The target is a FRIGIDA-like protein from the legume tribe Trifolieae, possibly a single domain of it. The site is a helical surface that mixes hydrophobic and charged side chains, and the binder is a 115-residue nanobody. All structures and binding changes here come from computational modelling, not measurement.

Target sequence: MYLFYFLNGLINCEMFNFVKHLINRKQIVAAVRFSCAYNLDDKDHLVDMLREHVQNVKLICESSCKKTNSIEIKDKARDQEIASLGTVLQCISDNNLESTGQLHKEIDYRILELKAHKGN

Starting nanobody: QVQLVESGGGLVQAGGSLRLSCAASGFPIRRGSTYWYRQAPGKEREWVAAILSASGSTEYADSVKGRFTISRDNAKNTVYLQMNSLKPEDTAVYYCYVFLYQEYWGQGTQVTVSA

Numbering is sequential along each chain, not by an antibody scheme. Every substitution is in the binder and is made on the reference, the best design so far.

Before R31K/S55D goes on the order sheet, does it hurt binding?

Prediction: No, it helps. CDR1 position 31 makes no steady contact either way. In CDR2, S55 only rests against target K105, whereas D55 adds a salt bridge, and binder S53 gains a hydrogen bond to target D108. Charge pairing is a plausible cause, though the substitutions are not separated. Both enter the reference.

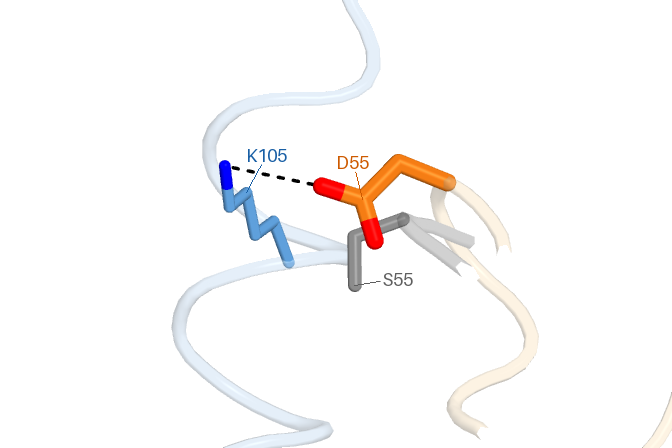
S55D beside target K105, with the old side chain gray, the new one orange and target residues blue. The close-ups each come from a single predicted structure, whose polar contacts are dashed; the description keeps to bonds found in a majority of the models.

Does A54G/D55S favour or disfavour binding?

Prediction: It strongly disfavours binding, and no reliable pose emerges. In the reference, A54 sits against target H104 and K105, its backbone hydrogen-bonded to target D108. Glycine removes the methyl group and may loosen CDR2, while serine gives up the salt bridge. The reference stays.

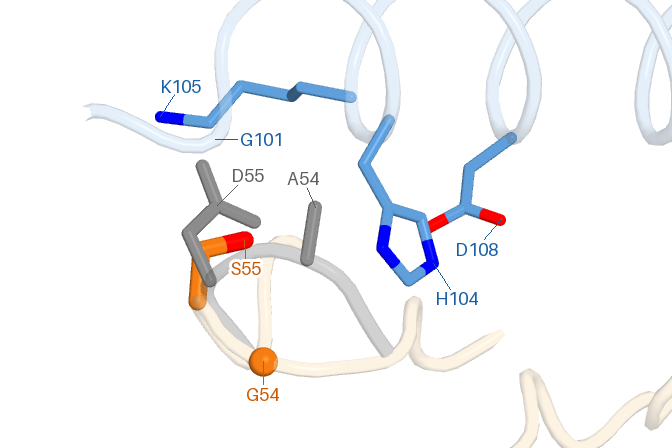
A54G/D55S with target G101, H104, K105 and D108.

What binding outcome should we expect from A54R/Y101R?

Prediction: Likely much impaired, with no dependable placement. Arginine at 54 would bring bulk and positive charge beside target K105. In CDR3, Y101 lies against target L89 and Q90 and hydrogen-bonds to target S93, a role a flexible cation may fill poorly. Neither is kept.

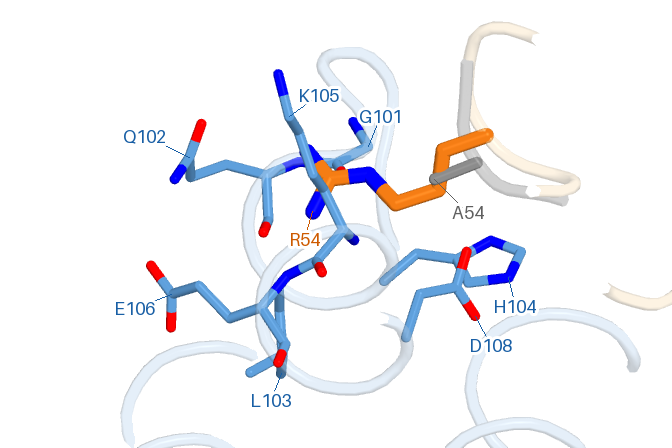
A54R laid onto the reference pose, with target G101 through E106 and D108.

Is binding increased, decreased or unchanged by D55S/Q102R?

Prediction: Greatly decreased, and the pose is uncertain. Binder Q102, in CDR3, has no steady contact to lose, so suspicion falls on removing the D55 charge opposite target K105, although the new arginine could contribute. We keep the reference.

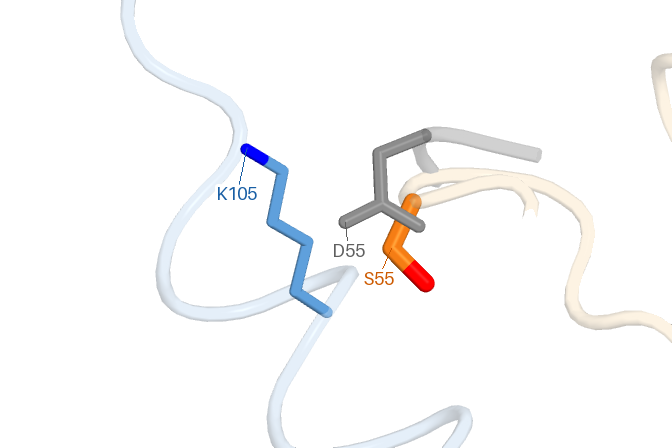
D55S beside target K105.

Is E59I/F99A expected to enhance or reduce affinity?

Prediction: Expected to reduce it sharply, leaving no trustworthy pose. CDR2's E59 touches target Y109 and L112 and hydrogen-bonds to the tyrosine, which isoleucine's side chain cannot do. CDR3's F99 covers target I82, G86, L89 and I111, a hydrophobic patch that alanine would probably leave bare. Both are discarded.

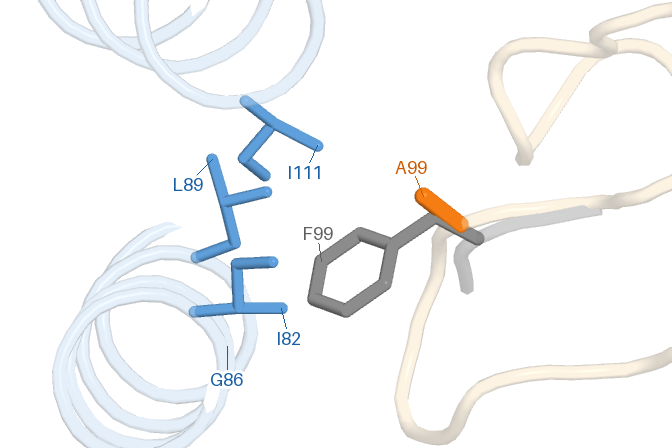
F99A laid onto the reference pose, with target I82, G86, L89 and I111.

Would S53N/A54T/Y101T hurt binding?

Prediction: Yes, binding suffers badly, and the binder cannot be placed with confidence. Its S53 hydrogen-bonds to target H104 and D108, with A54 tucked alongside, so larger residues may crowd this turn. Threonine at 101 also lacks tyrosine's reach toward target S93. The reference stands.

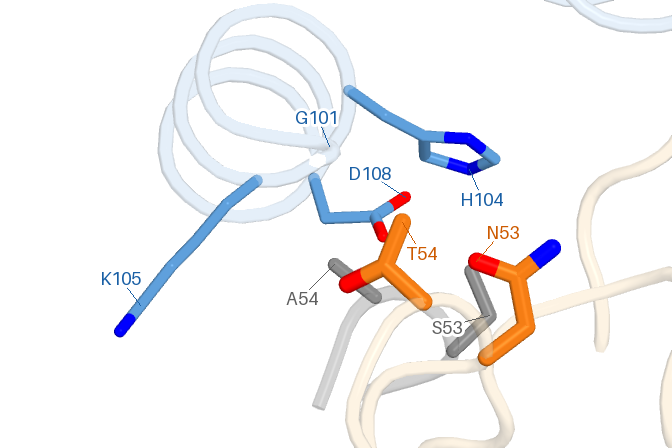
S53N/A54T with target G101, H104, K105 and D108.

Is Y35R/D55N/F99Y favourable or unfavourable for binding?

Prediction: Highly unfavourable, without a settled pose. Arginine replaces a CDR1 ring resting on target L112, asparagine removes the charge facing target K105, and tyrosine brings a hydroxyl to the hydrophobic patch under F99. Any of these could be costly, and none is kept.

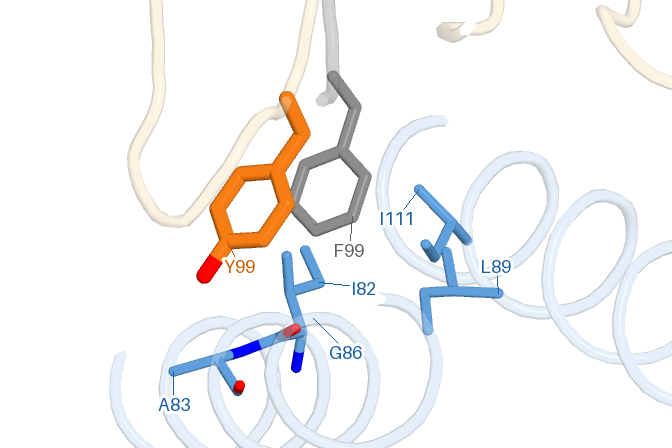
F99Y laid onto the reference pose, with target I82, A83, G86, L89 and I111.

How should S53E/Y101F compare with the reference?

Prediction: Likely impaired, with the pose in doubt. Glutamate would put a negative charge where serine hydrogen-bonds to the acidic target D108. Phenylalanine retains the ring at 101 but loses the hydroxyl that bonds to target S93. The reference is unchanged.

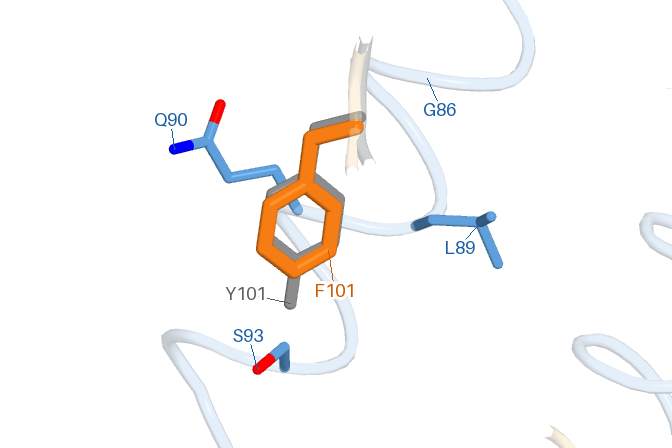
Y101F with target G86, L89, Q90 and S93.

How would you classify binding after R30S/A54G/D55S?

Prediction: Greatly decreased, again without a reliable pose. CDR1's R30 has no steady contact, and replacing it does not rescue the pair that strips a methyl and a charge from beside target K105. All three are dropped.

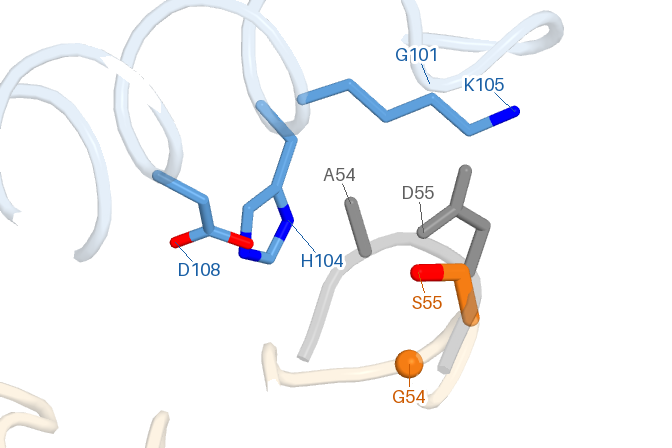
A54G/D55S with target G101, H104, K105 and D108.

Is Y35F/G56N affinity-enhancing or affinity-reducing?

Prediction: Expected to be enhancing. Either ring at 35 rests on target L112, and CDR2 position 56 makes no steady contact before or after. Shedding a hydroxyl beside leucine might help, but the contacts do not explain the gain. Both join the reference.

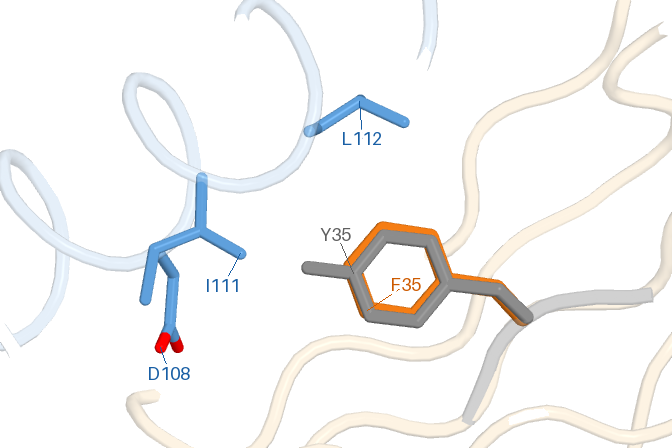
Y35F with target D108, I111 and L112.

Before we order F35Y/E59Q, will it hurt binding?

Prediction: Yes, severely. Yet Y35 still meets target L112, and Q59 keeps glutamate's contacts with target Y109 and L112, including the hydrogen bond. A hydroxyl returns and a charge disappears, but the contacts offer no explanation. The reference holds.

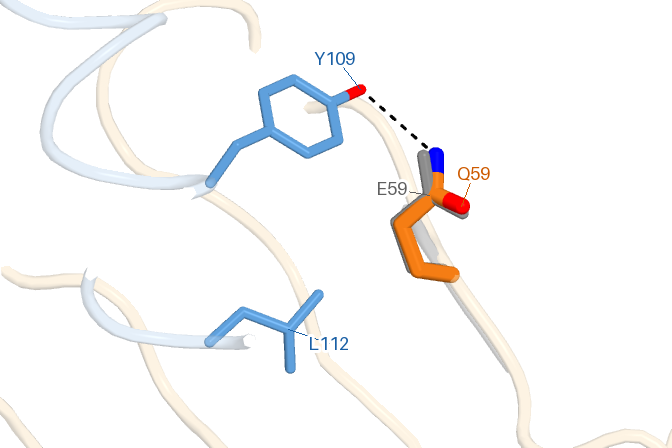
E59Q with target Y109 and L112.

Does S53T/D55N work for or against binding?

Prediction: Strongly against, with no credible pose. Threonine's extra methyl may disturb serine's hydrogen bonds to target H104 and D108, and asparagine cannot form a salt bridge with target K105. Neither goes forward.

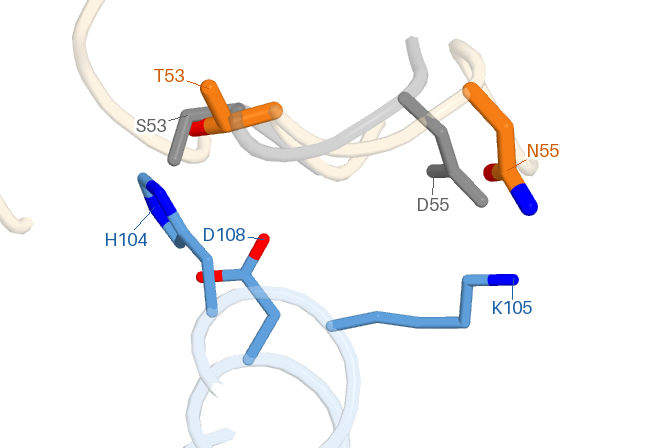
S53T/D55N with target H104, K105 and D108.

What do you expect of R30S/F35Y relative to the reference?

Prediction: Likely impaired. Position 30 still has no steady contact, and the ring at 35 stays on target L112. This fits a preference for phenylalanine in this background, without isolating it. We retain the reference.

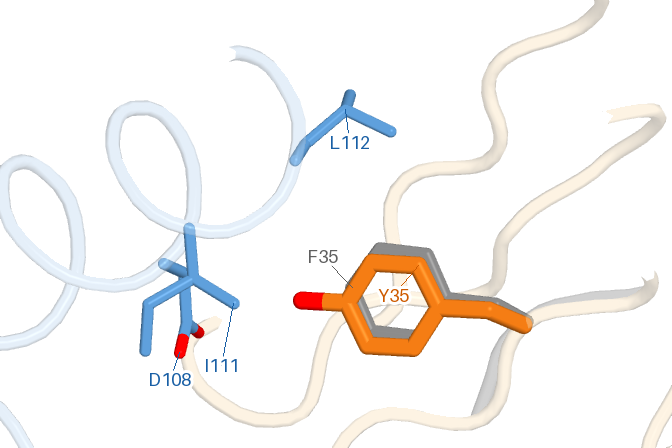
F35Y with target D108, I111 and L112.

Does L52I/D55E increase binding, decrease it or leave it unchanged?

Prediction: Greatly decreased, and no firm pose is found. CDR2's L52 lies against target D108 and Y109, where isoleucine's earlier branching may fit poorly. Glutamate preserves the charge facing target K105 but lengthens the side chain, so shape may matter too. Both are set aside.

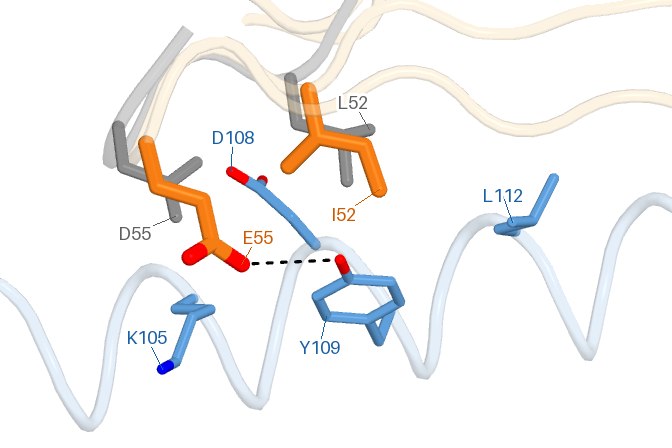
L52I/D55E with target K105, D108, Y109 and L112.

Should F35Y/E59Q/Q102R raise or lower affinity?

Prediction: Expected to lower it sharply. Positions 35 and 59 keep their contacts around target L112, so the loss remains unexplained. Binder R102 finds no steady partner and does not rescue the pair. The reference remains.

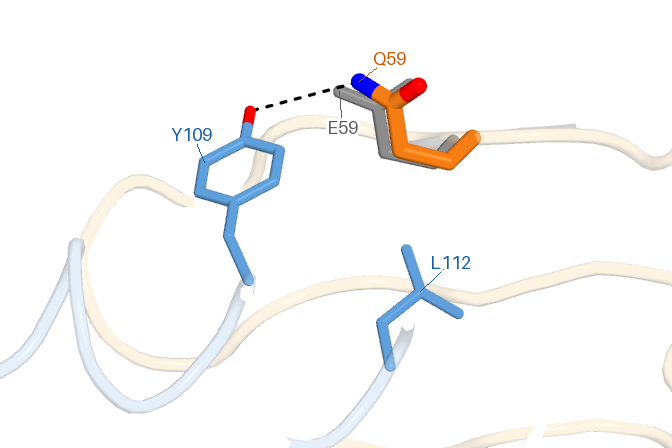
E59Q with target Y109 and L112.

With F35Y/E59Q/Y97V on the order sheet, does binding suffer?

Prediction: No, it improves. CDR3's Y97 lay against target K115, whereas valine makes no steady contact, and binder Y35 and F99 now reach that lysine. Q59 touches only target L112, F99 leaves target L89, and binder S33 loses a hydrogen bond to target D108. Binder E103 also no longer sits near the like-charged target D79.

Since F35Y/E59Q alone fares far worse, Y97V makes the difference in this background, perhaps by giving neighbouring rings room around target K115. All three enter the reference.

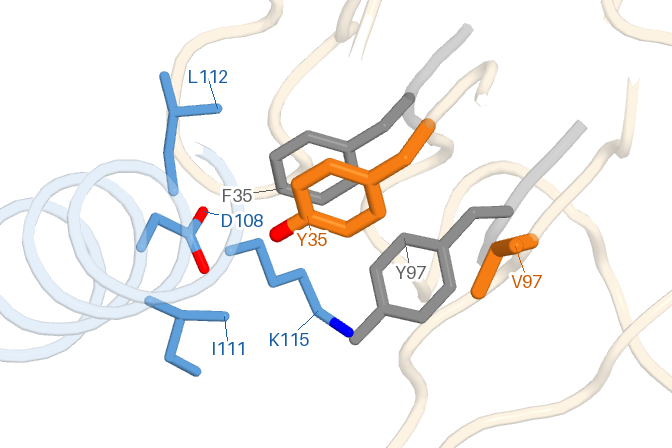
F35Y/Y97V with target D108, I111, L112 and K115.

Does R30S/Q102R favour or disfavour binding?

Prediction: It does neither. Both positions lack steady contacts before and after, which probably explains the tolerance, although binder framework residue Y37 loses a hydrogen bond to the backbone of target K115. The reference is kept.

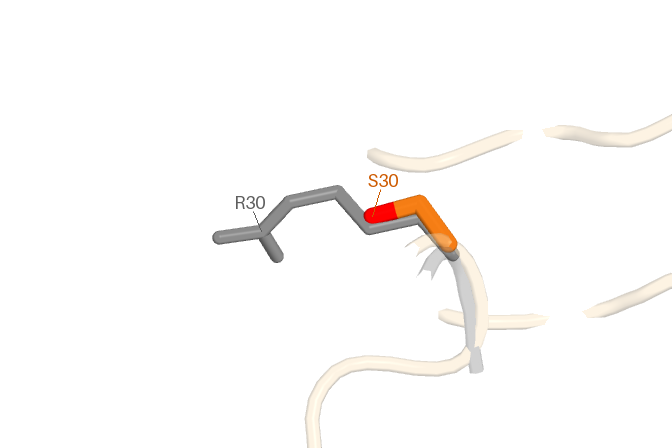
R30S, with no target residue close enough to draw.

What is the likely outcome of A54G/D55S/Q59E against the reference?

Prediction: Likely impaired, though a pose survives. G54 keeps the backbone bond to target D108 but loses alanine's contacts with target H104 and K105. S55 still touches that lysine but lacks the hydrogen bond D55 now makes to target Y109. E59 adds contact with that tyrosine, apparently too little to compensate. None is adopted.

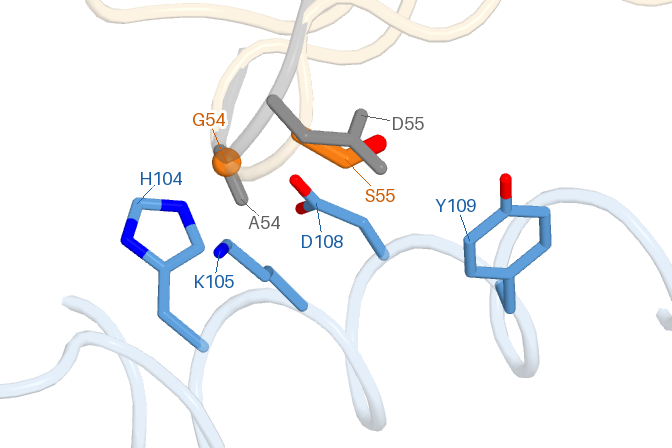
A54G/D55S with target H104, K105, D108 and Y109.

The best design overall carries R31K/S55D/G56N/E59Q/Y97V, with tyrosine restored at 35. It is predicted to bind far better than the start, and its modelled interface is confident.

Final nanobody: QVQLVESGGGLVQAGGSLRLSCAASGFPIRKGSTYWYRQAPGKEREWVAAILSADNSTQYADSVKGRFTISRDNAKNTVYLQMNSLKPEDTAVYYCVVFLYQEYWGQGTQVTVSA

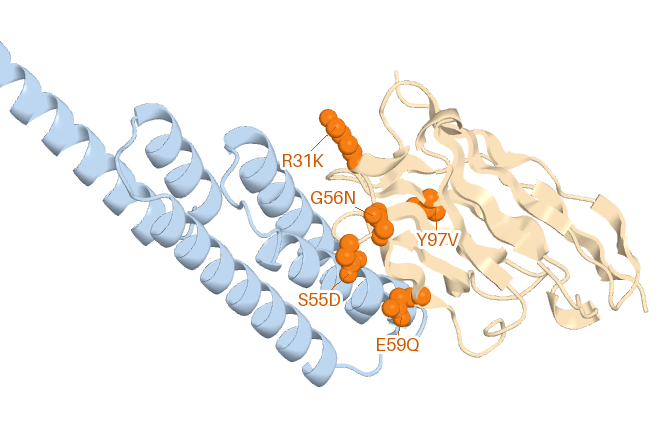
The final complex, with the target pale blue, the binder pale orange and side chains that differ from the start as orange spheres.

So what does this target want? The predictions favour a compact CDR2 against target H104, K105, D108 and Y109: leucine at 52, serine at 53 for hydrogen bonding, alanine at 54 for close packing and a short acid at 55. That aspartate touches target K105 and ends up hydrogen-bonded to target Y109, so a salt bridge may not be its whole value.

They also favour aromatic rings, with binder F99 on target I82, G86 and I111, Y101 on target L89, Q90 and S93, and Y35 and W47 on target L112. Around target K115, they favour binder E103 as a charge partner and a small residue at 97, at least alongside Y35 and Q59.

The predictions argue against enlarging 53 or 54, glycine at 54, neutralising or lengthening D55, replacing the rings at 99 and 101, and pairing Y35 with Q59 while Y97 remains. Most of these changes arrive in combination, so the individual preferences are inferences.